The starting design was a 90-residue minibinder whose four helices lay against a tyrosine-type recombinase/integrase from Lactobacillaceae.

Target: MATIKKYQDKDGNTRYQFQIYLGTDPLTGKKKTTRRRGFKTKKEAQIVLSRLELDVYNHGLPTKNDNSVFSDIYQLWFTQYQHTVKESTWATTKRMFRLHILPVFGEYRIAQITIKDCQKAINQWFNEGLAKYHTLMNYVAKVLDYAINIDLISENPAKRVIVPVNKNDRSRKNLENYFDKSELQHFFECLNDDDNTPQASVFFRLAAFSGMRKSEMLCLEWSDIDFVHHTISVNKTQSRGDMARLLVQTPKTARSNRTVFIDPKTVRILQRWQLDQKKYLIRFGFNVNH

Starting binder: SERREFFQEVEFAEDRLQKLVEEDPENENANALLKAVSQILDKEEEFKSVEEAKKELKKIVKKIYREMKEDGEDNIALWYILFALKIAAN

Computed backbone of the complex, before any changes:
């Protein structure tokens, strides 16, 4: 295909150019070529060359109005994208496009994609329960940004959607600042391979979904948990004293003394943990007496 | 269903890993975990039960935990992702 060549302009600046054969005019028999020059970078020249090759492939001789479909522009974008990231990343991206994005947008004329089309797609992905619904639209936006860069469209409709909110995603982000590395390693090692050590799992879920402070969770007793109404009474906190782990204090303000609701899955884990704890203590208590 | 919940958690973790690797492309532990999690998702339809998928995830999580600990991994977001996968596998 056409080769991008370096040259010096009249001012001595390095520039890039290419020449492409477009075909033979069937009416005149004359060879049609075009030369594009003055690109400041090889990347700019390659983008324009790729667009022109696409136009010739799809429509014959180039026109000013390109009606390329999303899938064609995706492939041009992906070729460049693939060289900017590791295989683990671009393989995941390729799968997202194949499974979710291209079935929706692939045959759309890229200039015809509207905010309404994008909004409908992200709502559908959200309603299907796809964890990646927002990431999918972000990648649609990347392809549309590329389309802007090669002058196919002027605005990016994918960036103007209203993003549906998953309440669980918001809670997960808040959690990422809650525990340090050493605490996570400790909880990880406390979980055994036999699935009978729910302490770290409960700690994680309560922090993420109930908003309880670490000091409040460390003071929880089984009597604080209402398994009928799915609530926890938050009424104690661990203090800093000579025996801080052994001291329990009433919260300093009335606002800290509260009842929180918990989800059915957390209740189920707590019920299993309580049952296992009783079985464990009964066995050890019996052995101690003998 | 428990199967739907499990694969949604794995897919959520893959999403967070992808963003993390984009921000820190040279993190070998993050790249290894992303690859392993993506392979589980590619095989989603091939698992006979969610327990079979959980067992495979447990092996991956245990291996990556050992490597992250040995390497002195200091990316807190990666530790959170690994821990979430540990919980999902239980």
């Amino acid at each position: 295909m056409a080769t991008i060549k370096k040259y010096q302009d009249k001012d001595g600046n390095t520039r890039y150019q290419f020449q492409i054969y477009l075909g033979t005019d069937p009416l005149t028999g004359k060879k049609k070529t075009t030369r594009r020059r003055g690109f400041k970078t090889k990347k700019e020249a390659q983008i324009v060359l790729s667009r022109l090759e696409l136009d010739v492939y799809n429509h014959g001789l180039p026109t000013k109005n390109d009606n390329s479909v999303f899938s064609d522009i995706y492939q041009l974008w992906f070729t460049q994208y693939q060289h900017t990231v590791k295989e683990s990343t671009w393989a995941t991206t390729k799968r997202m496009f194949r499974l979710h994005i291209l079935p929706v947008f692939g045959e759309y004329r890229i200039a015809q994609i509207t905010i309404k089309d994008c909004q409908k797609a992200i709502n559908q992905w959200f309603n299907e329960g796809l964890a990646k619904y927002h990431t999918l639209m972000n990648y649609v936006a990347k392809v549309l940004d590329y389309a802007i860069n090669i002058d196919l469209i002027s605005e990016n409709p994918a960036k103007r959607v209203i993003v549906p909110v998953n309440k669980n995603d918001r809670s997960r982000k808040n959690l990422e600042n809650y525990f340090d590395k050493s605490e996570l390693q400790h909880f990880f090692e406390c979980l055994n391979d036999d699935d009978n050590t729910p302490q770290a799992s409960v700690f994680f879920r309560l922090a993420a979904f109930s908003g309880m402070r670490k000091s409040e969770m460390l003071c929880l007793e089984w009597s604080d948990i209402d398994f009928v109404h799915h609530t926890i009474s938050v009424n104690k906190t661990q203090s800093r004293g000579d025996m801080a782990r052994l001291l329990v204090q009433t919260p300093k303000t009335a606002r800290s003394n509260r009842t929180v609701f918990i989800d059915p899955k957390t209740v189920r884990i707590l019920q299993r943990w309580q049952l296992d704890q009783k079985k464990y203590l009964i066995r050890f208590g019996f052995n101690v007496n003998h | 269903s428990e199967r739907r919940e499990f694969f949604q958690e794995v897919e959520f973790a893959e999403d967070r890993l992808q963003k993390l690797v984009e921000e820190d492309p040279e993190n070998e532990n993050a790249n290894a975990l992303l690859k392993a999690v993506s392979q589980i998702l590619d095989k989603e339809e091939e698992f006979k039960s969610v327990e079979e998928a959980k067992k495979e995830l447990k092996k991956i999580v245990k291996k990556i935990y050992r490597e992250m600990k040995e390497d002195g991994e200091d990316n807190i977001a990666l530790w959170y992702i690994l821990f979430a996968l540990k919980i999902a596998a239980n």

All structures and binding outcomes here were computed, not measured. Binder helices 1 and 2 met a largely polar target surface around Thr92, Lys132 and Tyr139, while helices 3 and 4 covered a hydrophobic patch around target Leu184, Phe188 and Phe204.

The first variant put methionine in place of binder Tyr80, which packed into that patch and hydrogen-bonded to the backbone of target Leu175, Tyr178 and Phe179. In predicted binding, the advantage went to the starting design. Methionine kept only packing against target Phe179 and Leu184, suggesting that the missing hydroxyl mattered.

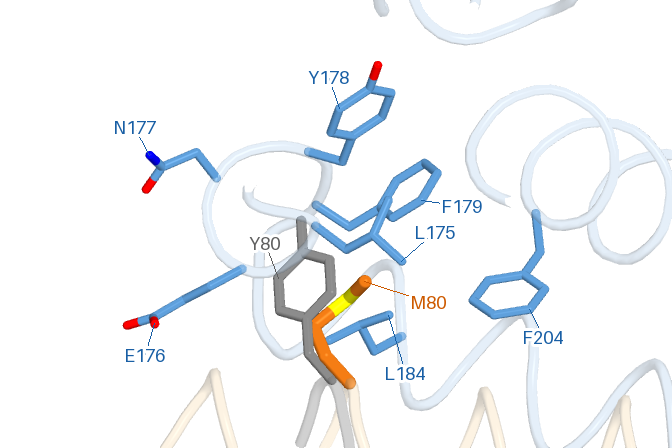
Methionine (orange) in place of Tyr80 (gray), with target residues in blue, including Leu175, Phe179 and Leu184. Only one of the repeated predictions is pictured each time, with dashes for its possible hydrogen bonds; a bond that most other predictions lack is treated as absent in the text.

Next came phenylalanine in place of binder Leu34, alanine in place of Val61 and serine in place of Tyr80. Leu34 had grazed target Ser88, Thr89 and Thr92, Val61 had rested on Phe188, and Tyr80 had gripped the backbone around Leu175. Under these swaps, predicted affinity moved upward, and all three entered the running best. Phe34 settled against target Thr89 and Thr92, Ala61 still met Phe188, and Ser80 hydrogen-bonded to Glu176 and the Leu175 backbone. Position 80 apparently could do without a ring, though no swap could be credited alone.

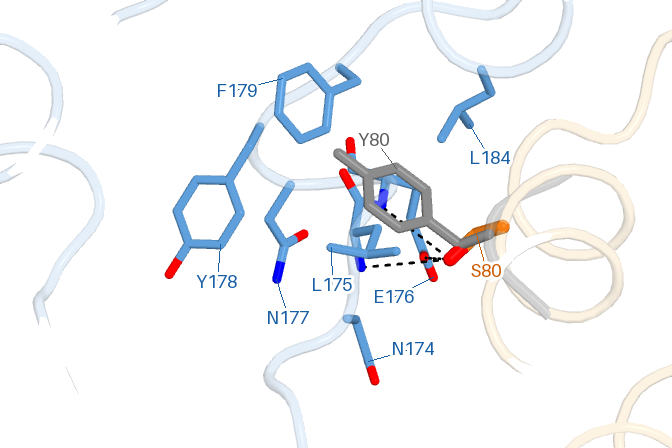
Serine in place of Tyr80, with target Leu175 and Glu176.

Asparagine was then tried in place of binder Phe34, which lay against target Thr89 and Thr92. In this binder, the swap sharply reduced modelled binding. Asn34 only brushed target Ser88, probably because a short polar side chain could not cover the threonines' methyl groups.

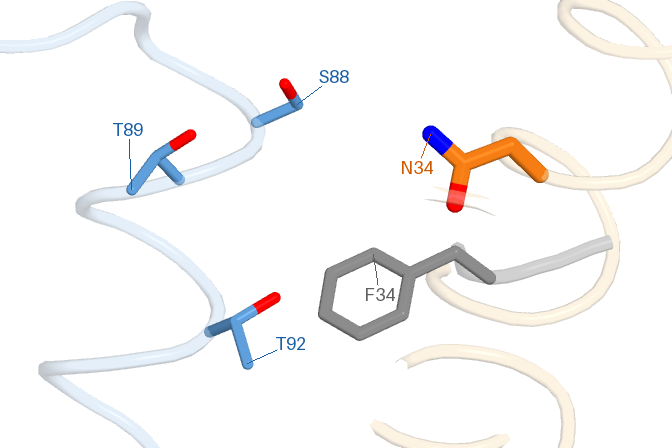
Asparagine in place of Phe34, with target Ser88, Thr89 and Thr92.

Another variant put phenylalanine in place of binder Tyr65, which contacted target Gln185, Phe188 and Glu189, hydrogen-bonding to Glu189 and the Gln185 backbone. The prediction was that this greatly weakened binding. No reliable placement of the binder emerged, so the lost hydroxyl bonds were only a plausible cause.

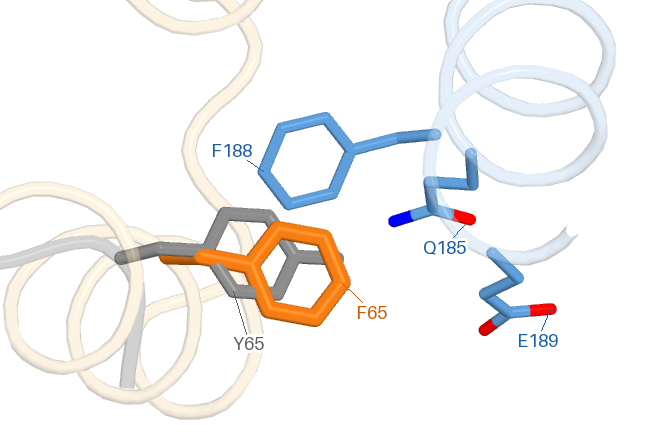
Phenylalanine in place of Tyr65, with target Gln185, Phe188 and Glu189.

The binder next received aspartate in place of Glu5, histidine in place of Glu22 and serine in place of Ala61. Glu5 had no stable partner, Ala61 touched target Phe188, and Glu22 hydrogen-bonded to target Tyr81 and Tyr139 while pairing with Lys142. Computed binding was severely impaired. Asp5 grazed target Pro264 and Ser61 stayed on Phe188, but His22 held no lasting contact. Losing the glutamate's network seemed the likeliest cause, although that swap was not isolated.

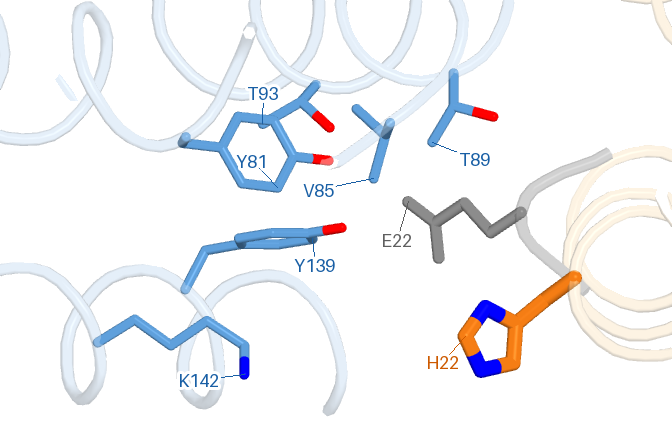
Histidine in place of Glu22, with target Tyr81, Tyr139 and Lys142.

Proline went in place of binder Ser80, the hydrogen-bond partner of target Leu175 and Glu176. The running best held a large predicted advantage, and the variant could not be placed with confidence. Proline lacks both a hydroxyl and a backbone NH, so it may have removed those bonds and distorted helix 4.

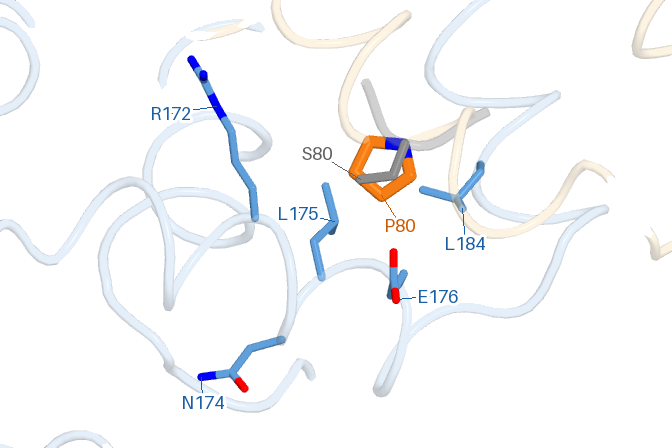
Proline in place of Ser80, with target Leu175 and Glu176.

The following variant combined methionine in place of binder Phe34, glutamate in place of Asp42 and leucine in place of Ile76. On the target, Phe34 had covered Thr89 and Thr92, Asp42 had paired with Arg95, and Ile76 had touched Glu176, Asp180 and Leu184. Predicted affinity hardly moved, and the swaps were set aside. Met34 kept target Thr92, Glu42 scarcely reached Arg95, and Leu76 met Glu176, Asp180 and Lys181. These conservative swaps perhaps preserved enough packing, though opposing effects could have cancelled.

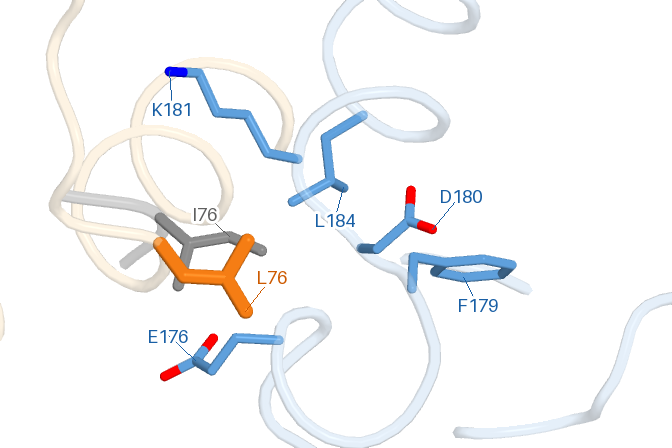
Leucine in place of Ile76, with target Glu176, Asp180, Lys181 and Leu184.

Then came methionine in place of binder Phe12, serine in place of Arg16 and isoleucine in place of Ala77. Phe12 had rested on target Ala131, and Arg16 had touched Asn174 and formed a salt bridge with Glu176, which Ala77 skimmed. Together the swaps greatly reduced expected binding. The binder sat differently, with Met12 on target Phe209 and Asp263, Ser16 bonded to the Ala208 backbone, and Ile77 on Asn177. The lost charge pair or the added bulk at position 77 may have unsettled the earlier arrangement.

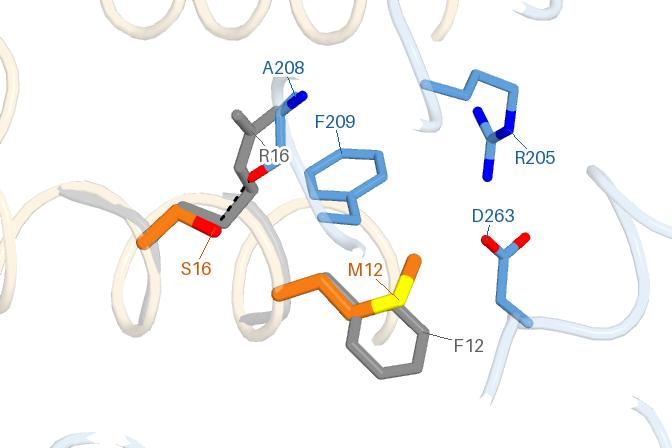
Methionine in place of Phe12 and serine in place of Arg16, with the old binder overlaid on the new pose near target Ala208, Phe209 and Asp263.

Leucine was tried in place of binder Gln18, which hydrogen-bonded to target Thr93 and Tyr139. The calculation suggested stronger binding, and Leu18 joined the running best. It nestled against target Met96 and Tyr139, whose nonpolar surfaces apparently offered more than glutamine's hydrogen bonds had.

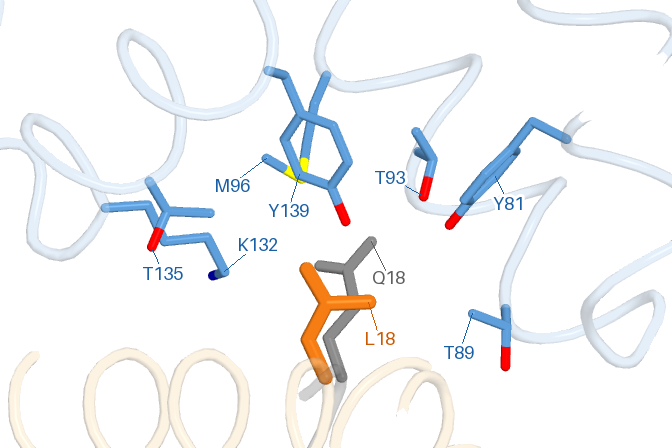
Leucine in place of Gln18, with target Thr93, Met96 and Tyr139.

That binder then took phenylalanine in place of Ile40, phenylalanine in place of Tyr65 and methionine in place of Lys86. Ile40 had no regular target partner, and Tyr65 bonded to target Gln185 and Glu189. Binder Lys86 lay along target Phe188 and Leu191, bonding to their backbones and pairing with Asp193. Predicted binding was roughly preserved, and the running best stood. Phe40 stayed clear of the target, Phe65 retained the ring's packing, and Met86 met target Phe188, Leu191 and Asn192. The Tyr65 hydroxyl thus seemed dispensable in this setting, for reasons the contacts did not settle.

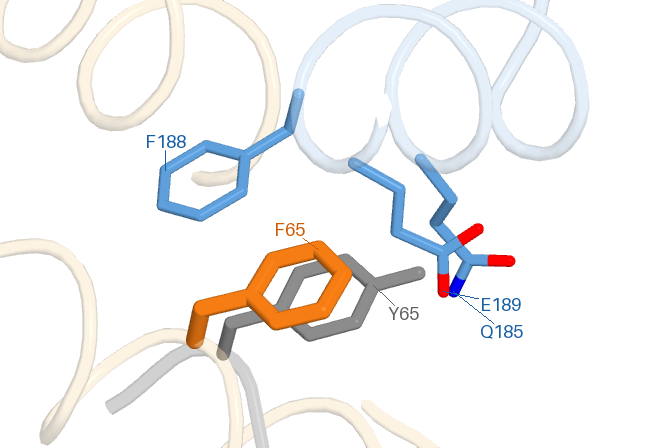
Phenylalanine in place of Tyr65, with target Gln185, Phe188 and Glu189.

A related variant put leucine in place of binder Ala36, which lacked a steady target contact, alongside the same phenylalanine in place of Tyr65 and methionine in place of Lys86. The modelled comparison heavily favored the running best. The binder shifted: neither Leu36 nor Phe65 held the target, and Met86 moved to target Phe204. Leucine may have crowded the binder's own helices, or Phe40 may have compensated for Phe65 in the previous variant.

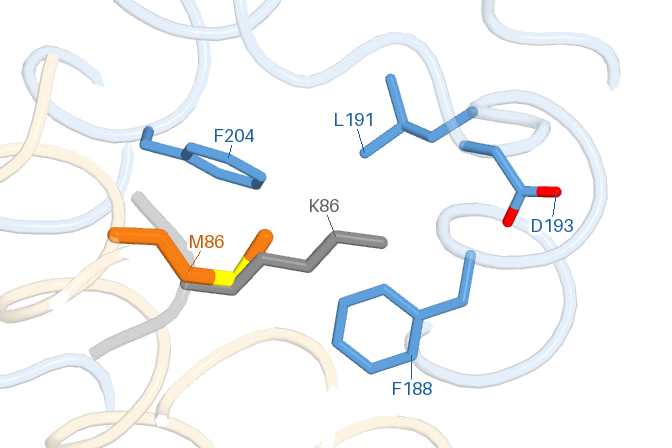
Methionine in place of binder Lys86, with target Phe188, Leu191, Asp193 and Phe204.

Next were glutamine in place of binder Asp15, isoleucine in place of Lys69 and glycine in place of Ile87. On the target, Asp15 had touched Lys132 and bonded to Thr135, Lys69 had paired with Glu189, and Ile87 had pressed against Phe204, Arg205 and Phe209. Under these swaps, computed affinity fell steeply, with no dependable pose. Polar contacts and packing probably both suffered, and glycine may have loosened helix 4, but the causes could not be separated.

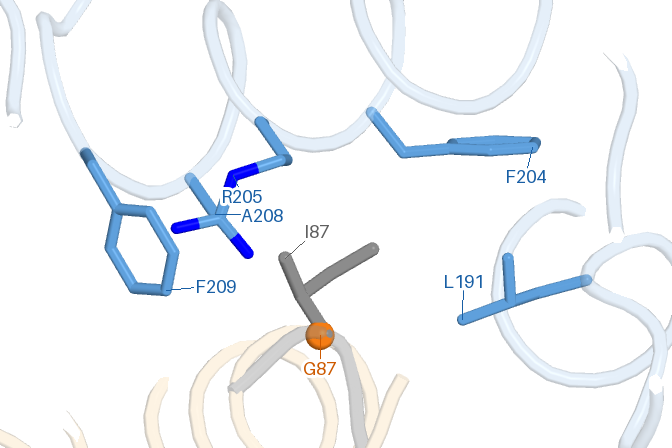
Glycine in place of Ile87, overlaid on the earlier design's pose near target Phe204, Arg205 and Phe209.

Methionine was also tried alone in place of binder Lys86, the partner of target Phe188, Leu191 and Asp193. It did not appreciably alter predicted binding and was not kept. Met86 lay against target Phe188, Leu191 and Asn192, suggesting that a long side chain's packing could make up for the lost polar bonds.

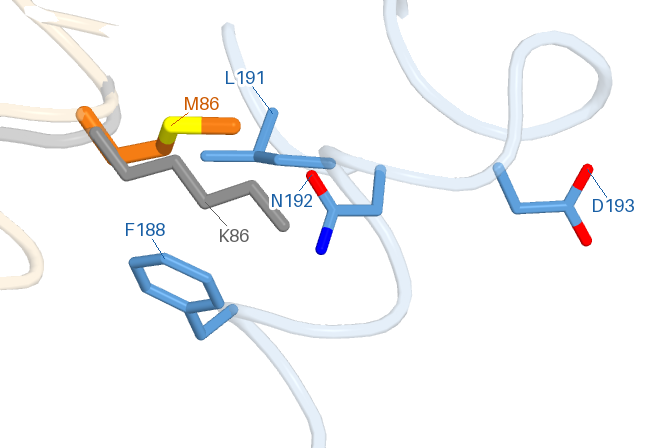
Methionine in place of binder Lys86, with target Phe188, Leu191, Asn192 and Asp193.

Another variant put methionine in place of binder Ile87, which contacted target Phe204, Arg205 and Phe209. The estimate was that binding stayed about the same, so isoleucine remained. Met87 kept only target Phe204, which may have been enough hydrophobic contact here.

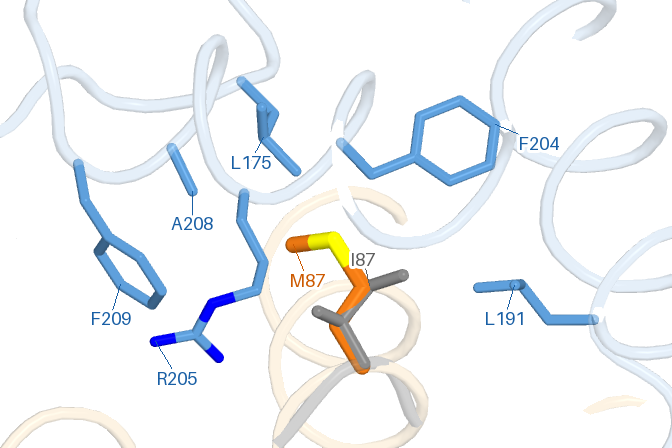
Methionine in place of Ile87, with target Phe204, Arg205 and Phe209.

The best design overall carried Leu18, Phe34, Ala61 and Ser80. Its interface was confidently modelled, and its predicted binding was far better than the start's.

Final binder: SERREFFQEVEFAEDRLLKLVEEDPENENANALFKAVSQILDKEEEFKSVEEAKKELKKIAKKIYREMKEDGEDNIALWSILFALKIAAN

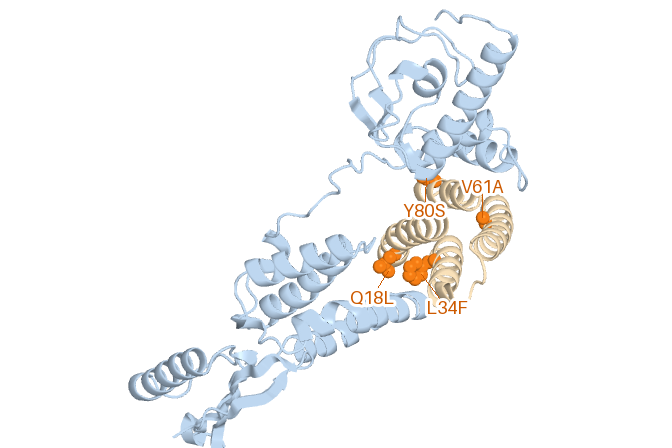
The whole final complex, with the target pale blue, the binder pale orange and side chains that differ from the start as orange spheres.

On helices 1 and 2, the predictions favored hydrophobic packing amid polar contacts: leucine at binder position 18 against target Met96 and Tyr139, and a large nonpolar side chain at 34 over Thr89 and Thr92. Combined swaps also argued for keeping binder Glu22 near target Lys142, along with binder Phe12, Asp15 and Arg16.

On helices 3 and 4, they favored a hydroxyl at binder position 80 for the target's Leu175 backbone, with serine sufficient, and tyrosine as the safer ring at 65. Alanine sufficed at 61 against target Phe188, lysine or methionine served at 86, and isoleucine or methionine served at 87 against target Phe204. They disfavored asparagine at 34 and methionine or proline at 80 and, less certainly, leucine at 36, glycine at 87 and loss of the salt bridge between binder Lys69 and target Glu189.